# Mutating a minibinder against RimM

The target was ribosome maturation factor RimM from Slackia.

Target sequence: MSRRWADVAELVATQGLKGRLTVRPVRGLPFLLSEGLRVHFVPPTIDGPREAKVKEATHAGGHDWLVAFSGVKNLDVAEKLVGSHVIVERADLPEGFEEGASYATERIVGFEVEDETKGYVGEIVEVREMPTQYLIVVETEEGEQVLIPFVEDFIVDIDEAEGVIYMDLPAGLVDMSESEEE

Starting minibinder: PTKKELRKQIYKISDEAEKILGGDINDFEVILSEDDEEELEELLEESDLSEEEKKKLKDLFEQFKELVKEANQ

Structure prediction before any mutation:
Amino acid sequence: MSRRWADVAELVATQGLKGRLTVRPVRGLPFLLSEGLRVHFVPPTIDGPREAKVKEATHAGGHDWLVAFSGVKNLDVAEKLVGSHVIVERADLPEGFEEGASYATERIVGFEVEDETKGYVGEIVEVREMPTQYLIVVETEEGEQVLIPFVEDFIVDIDEAEGVIYMDLPAGLVDMSESEEE
Amino acid sequence: PTKKELRKQIYKISDEAEKILGGDINDFEVILSEDDEEELEELLEESDLSEEEKKKLKDLFEQFKELVKEANQ
């Protein structure tokens, strides 16, 4: 089947009284809603807007963006859209937009790492690209840096909304970093 | 039924359709939004879906149309 439309974000909350919405990219995608872009809100509403154009977008922190949509002029209208997804015709998006999303280095700086066995590890402060993999540099509460291969085998889940990466790490990997605390 | 209850029914239609369509759900959502029966038939004709699955999607399309009519009363 041909796929003309892509789901690129969720409308997660209203902000203010002028119809702005907090928008969160889905599936690790970058923020793709440039000014003038035509969007659809899905599932379609019964009594609210079904489509709009992006009028303004401002980064709001983490993966969230504050967006004004045409025709969404007040809180009452915006509230009808919370929980909806934003879909865009693929022809209006950069080619290959999905290939860069899952491991985009800038998106995960600031995320916390939680290991299934050791619990909280720290916050990602840097992502290093190596020839065959990415490494994440995780700073612990004590200020130590732990280098962790960012590979699928170690990744249990990525919670974009909370900014947390759940991992299942080999025991020695974290313990080796702790030996530098002298 | 309240508008909140009608909205829940719309999300249920979407969920049921997604179980059948997977990633093609977004195209179906636009078809619902535009009330585009001709595009629905084209989507189904191009699909590898069973006749039972196609019938279910047509039924969901009609259910959505009925919810919209009810909401406009």

All structures and outcomes here were computed rather than measured, so the predicted effects on binding may be mistaken.

## V to D at position 68

We began in the binder's fourth helix, with V to D at position 68. The valine only grazed the target's I46 and R50.

This design ranked higher than the start and became the best design so far. D68 formed a salt bridge with R50, probably a better use of an arginine neighbor than a nonpolar side chain could make. Elsewhere, the binder's D27 settled against the target's R4, while the binder's K3 lost its salt bridge to the target's D47.

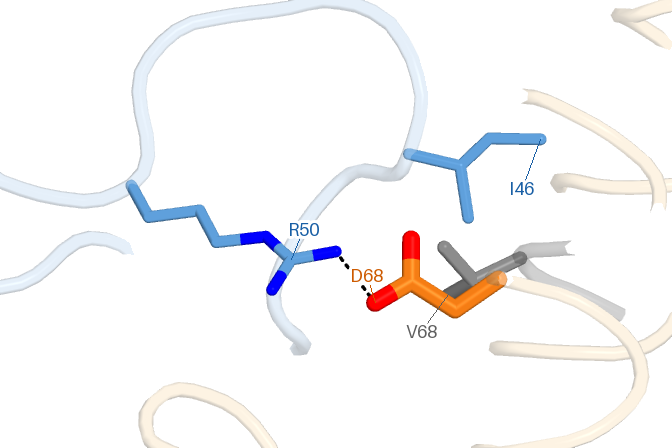
V to D at position 68 near the target's I46 and R50, with the old side chain in gray, the new one in orange and target residues in blue. These views use one predicted model apiece and draw its polar contacts as dashes; the text goes by what most predictions agree on, which may be fewer bonds.

## G to P at position 23

Next came G to P at position 23, in a binder loop where glycine brushed the target's R3.

The ranking hardly moved, and we kept glycine. Proline rested against R3, but that contact apparently added little.

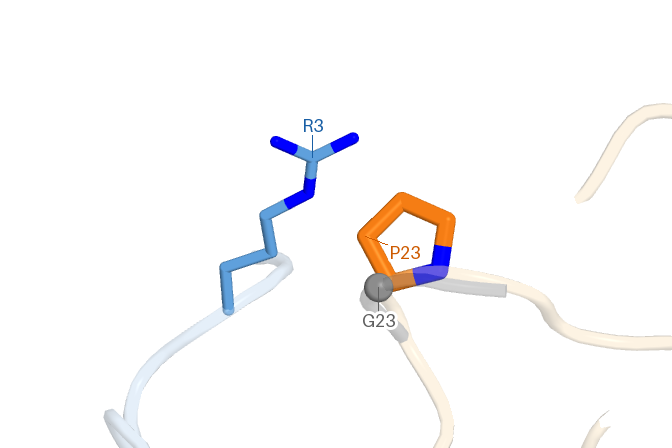
G to P at position 23, with the target's R3.

## I to Q at position 10

In the first helix, the mutation I to Q at position 10 replaced a side chain that lay against the target's I46.

It ranked lower than the best design so far. Glutamine hydrogen-bonded to the backbone of the target's P44 and leaned on T45, but gave up I46. The new polar contact probably could not repay the loss of hydrophobic packing.

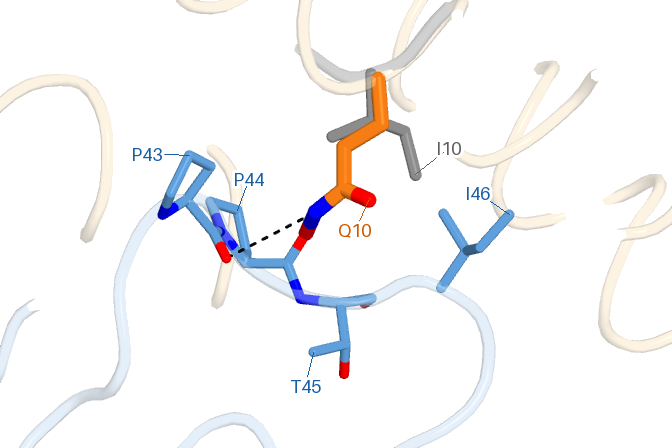
I to Q at position 10 near the target's P43, P44, T45 and I46, with the old binder laid onto the new pose.

## D to H at position 27

We moved to the second helix for D to H at position 27. The aspartate touched the target's R3 and R4 and hydrogen-bonded to the backbone of R4 and W5.

The result was a lower rank. Histidine sat against the target's S2 and W5 without those hydrogen bonds, and the binder's D24 lost its salt bridge to the target's R3. A carboxylate likely suited this stretch better, since it can accept backbone hydrogen bonds and complement nearby arginines.

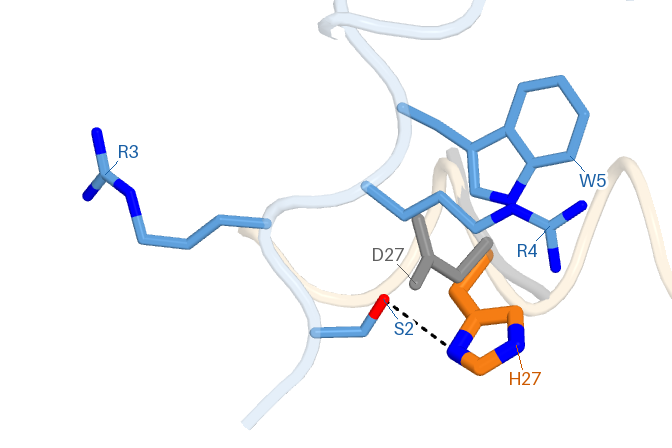
D to H at position 27, with the target's S2, R3, R4 and W5.

## V to R at position 30

Further along that helix came V to R at position 30, where valine nestled against the target's W5, H40 and I87.

The design ranked about level, so valine stayed. Arginine kept those neighbors and added a hydrogen bond to H40. However, the binder's D24 and D27 lost some packing against the beginning of the target chain, which may have offset any gain.

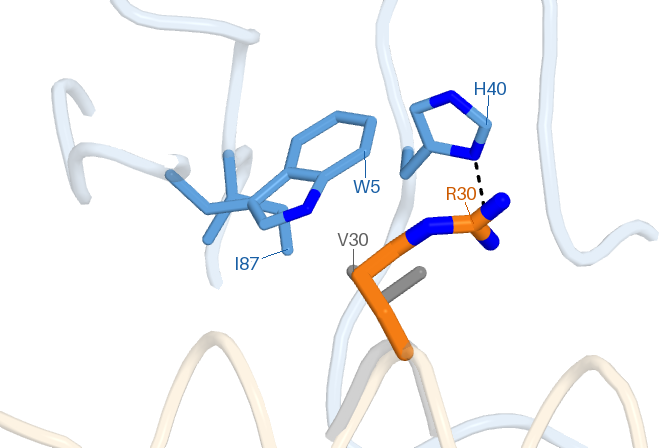
V to R at position 30, with the target's W5, H40 and I87.

## G to A at position 23

Back in the loop, G to A at position 23 added a methyl group where glycine had skimmed the target's R3.

This left the ranking essentially unchanged and was set aside. Alanine, like proline, touched R3, suggesting that a little more packing here mattered little.

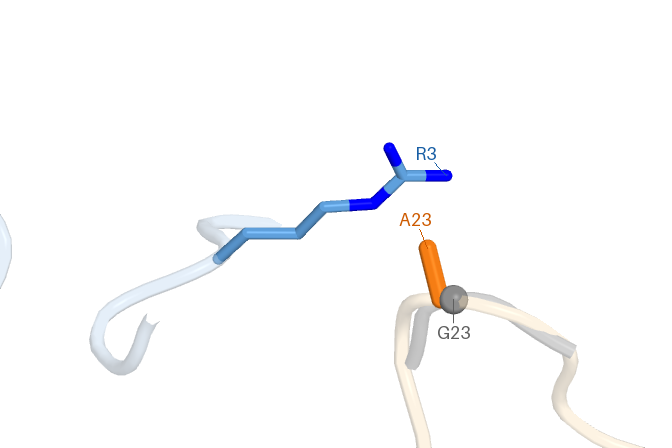
G to A at position 23, with the target's R3.

## L to Y at position 32

The next design carried L to Y at position 32, in the second helix. Leucine made only glancing contact with the target's P44.

It ranked far lower than the best design so far. Tyrosine lay against P44, and the binder's E29 came away from the target's P43, but these small shifts hardly explained the drop. Perhaps leucine supported the binder's own fold in a way the bulkier ring could not.

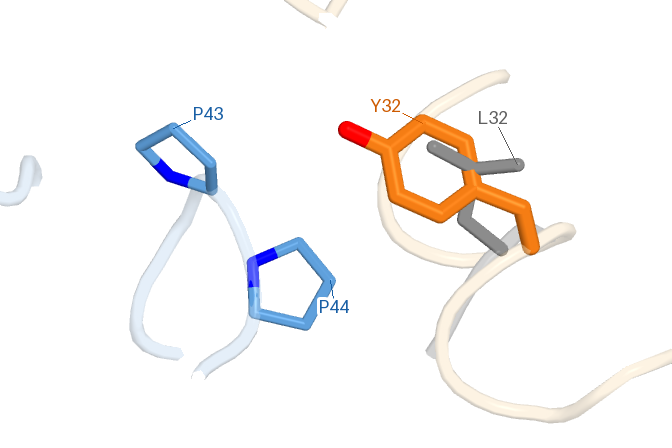
L to Y at position 32, with the target's P43 and P44.

## N to E at position 26

Earlier in the same helix, N to E at position 26 altered a residue that rested on the target's W5 and I87.

Here the design ranked lower. Glutamate kept those contacts but brought its negative charge up to the target's D7, where repulsion was the likely cost. The binder's D27 also lost its packing against the target's R3 and R4.

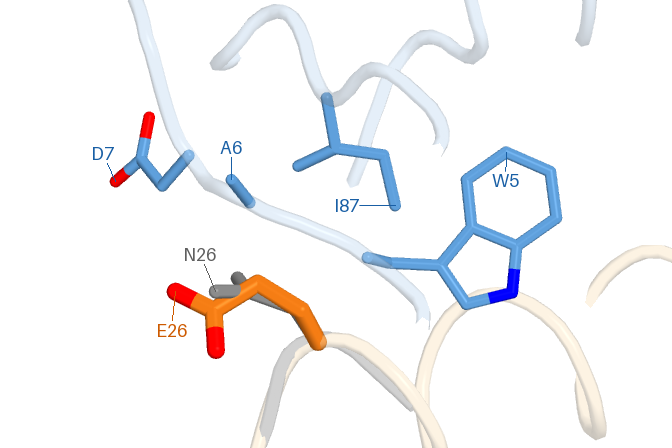
N to E at position 26, with the target's W5, A6, D7 and I87.

## L to I at position 6 and R to W at position 7

Two first-helix mutations came together, L to I at position 6 and R to W at position 7. L6 touched the target's I46, and R7 by then formed a salt bridge with the target's D47.

The pair ranked lower. Isoleucine still reached I46, while tryptophan lay against the target's T45, without the salt bridge. Losing that charge pair was a plausible cause, although neither mutation was tested alone.

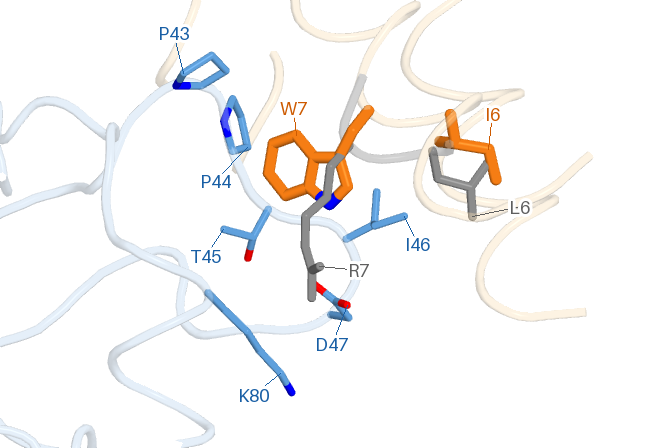
L to I at position 6 and R to W at position 7, with the target's P43, P44, T45, I46, D47 and K80.

## N to D at position 26

With N to D at position 26, the side chain lying on the target's W5 and I87 kept nearly the same shape but acquired a charge.

It ranked below the best design so far. Aspartate preserved the packing and even hydrogen-bonded to the backbone of the target's D7, yet it sat near that residue's acidic side chain. With both acids faring poorly, charge looked like the problem rather than length.

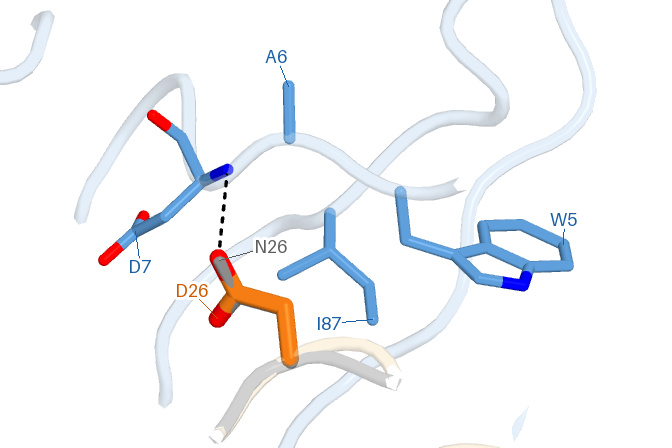
N to D at position 26, with the target's W5, A6, D7 and I87.

## K to M at position 3 and D to E at position 27

This design combined K to M at position 3, in the first helix, with D to E at position 27. K3 leaned on the target's D47. D27 touched the target's R3 and R4 and hydrogen-bonded to the backbone of R4 and W5.

Together they ranked higher, and both joined D68 in the best design so far. M3 reached the target's I46 as well as D47, and the binder's F64 and D68 also closed on I46. E27 kept the backbone hydrogen bonds that histidine had lost, while lying against R3 and W5. Either mutation could have helped, and we could not separate them. Meanwhile, the binder's V30 slipped off the target's H40, and the binder's E34 approached the target's like-charged E51.

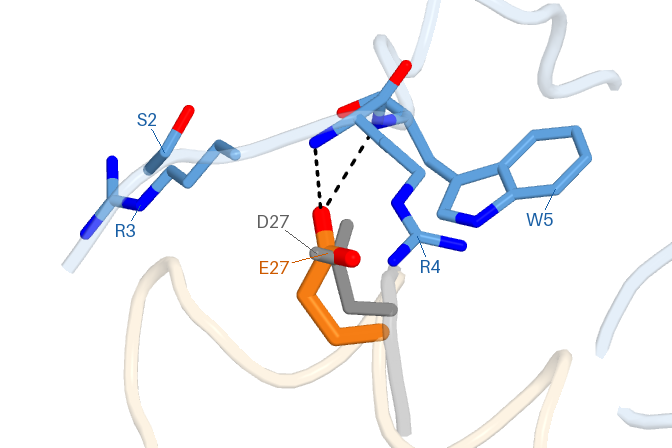
D to E at position 27, with the target's S2, R3, R4 and W5.

## G to P at position 23, on the updated binder

We revisited G to P at position 23, where glycine still only brushed the target's R3.

The rank was much the same, and glycine remained. Proline again met R3, reinforcing the impression of a tolerant position.

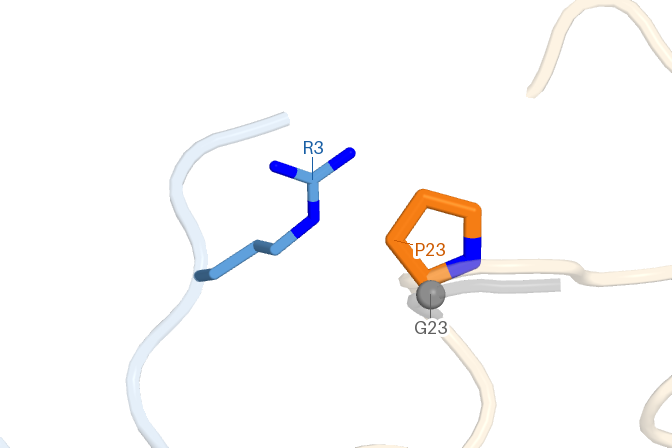
G to P at position 23 in the updated binder, with the target's R3.

## D to N at position 68

The mutation D to N at position 68 neutralized a residue that touched the target's I46 and formed a salt bridge with R50.

The two designs ranked about equally, so we retained aspartate. Asparagine left I46 but hydrogen-bonded to R50. A polar partner for that arginine therefore seemed sufficient, even without a charge.

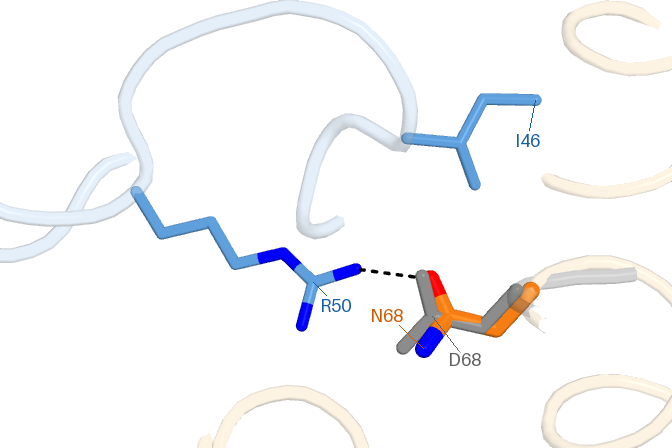
D to N at position 68, with the target's I46 and R50.

## L to E at position 32

Then came L to E at position 32, replacing the leucine that grazed the target's P44.

This design ranked far lower. It could not be placed on the target with confidence, so no new contacts could be read. Since tyrosine had also been costly, leucine probably had a structural role that its slight target contact did not reveal.

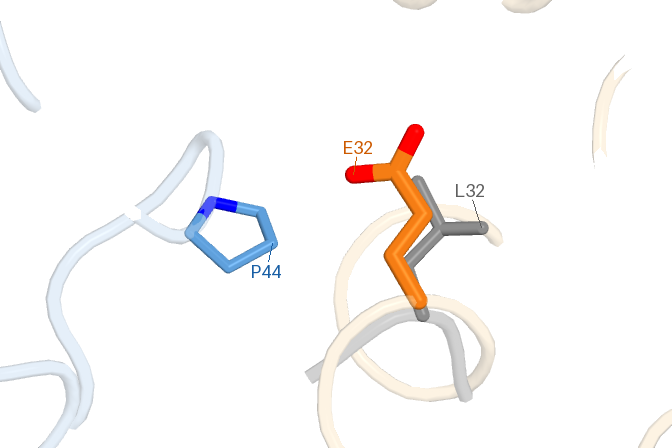
L to E at position 32 near the target's P44, with the variant laid onto the earlier design's pose.

## V to M at position 30

In the second helix, we made the mutation V to M at position 30. By this stage, valine touched only the target's W5.

Methionine ranked higher and was carried forward. It spanned the target's W5, H40 and I87, and the binder's E34 no longer sat near the target's E51. A long, flexible, nonpolar side chain likely filled this patch well. Arginine had reached the same residues in an earlier binder without benefit, so reach alone seemed insufficient.

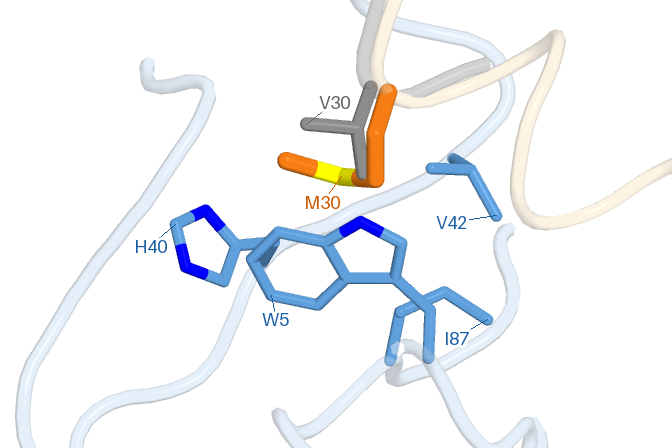
V to M at position 30, with the target's W5, H40, V42 and I87.

## The resulting design

That design was the best overall. It carried K to M at position 3, D to E at position 27, V to M at position 30 and V to D at position 68. It ranked far higher than the start, with a confidently predicted interface.

Final sequence: PTMKELRKQIYKISDEAEKILGGDINEFEMILSEDDEEELEELLEESDLSEEEKKKLKDLFEQFKELDKEANQ

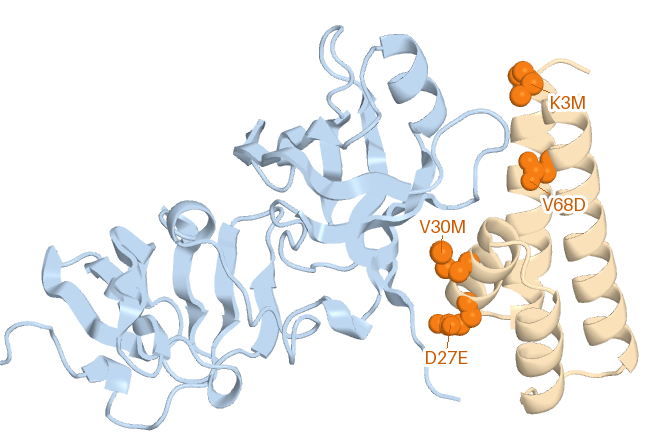
The final complex, with the target in pale blue, the binder in pale orange and side chains that differ from the start as orange spheres.

## What RimM wants from a binder

Around the target's loop from P43 to R50, the predictions favored nonpolar packing flanked by polar partners. The binder's M3, L6, I10, F64 and A71 gathered around the target's I46, with the binder's Y11, S14, E29 and S33 covering the target's P43 and P44. Aspartate or asparagine at position 68 suited the target's R50, and arginine at position 7 paired with the target's D47.

On the patch around the target's W5, the predictions favored methionine at position 30, neutral asparagine at 26, and an acid at 27 to hydrogen-bond with the target backbone. The binder's D24 paired with the target's R3, while position 23 accepted glycine, alanine or proline.

The predictions argued against acids at position 26, glutamine at 10, histidine at 27, and isoleucine at 6 combined with tryptophan at 7. Most strongly, they favored keeping leucine at position 32, however little of the target it touched.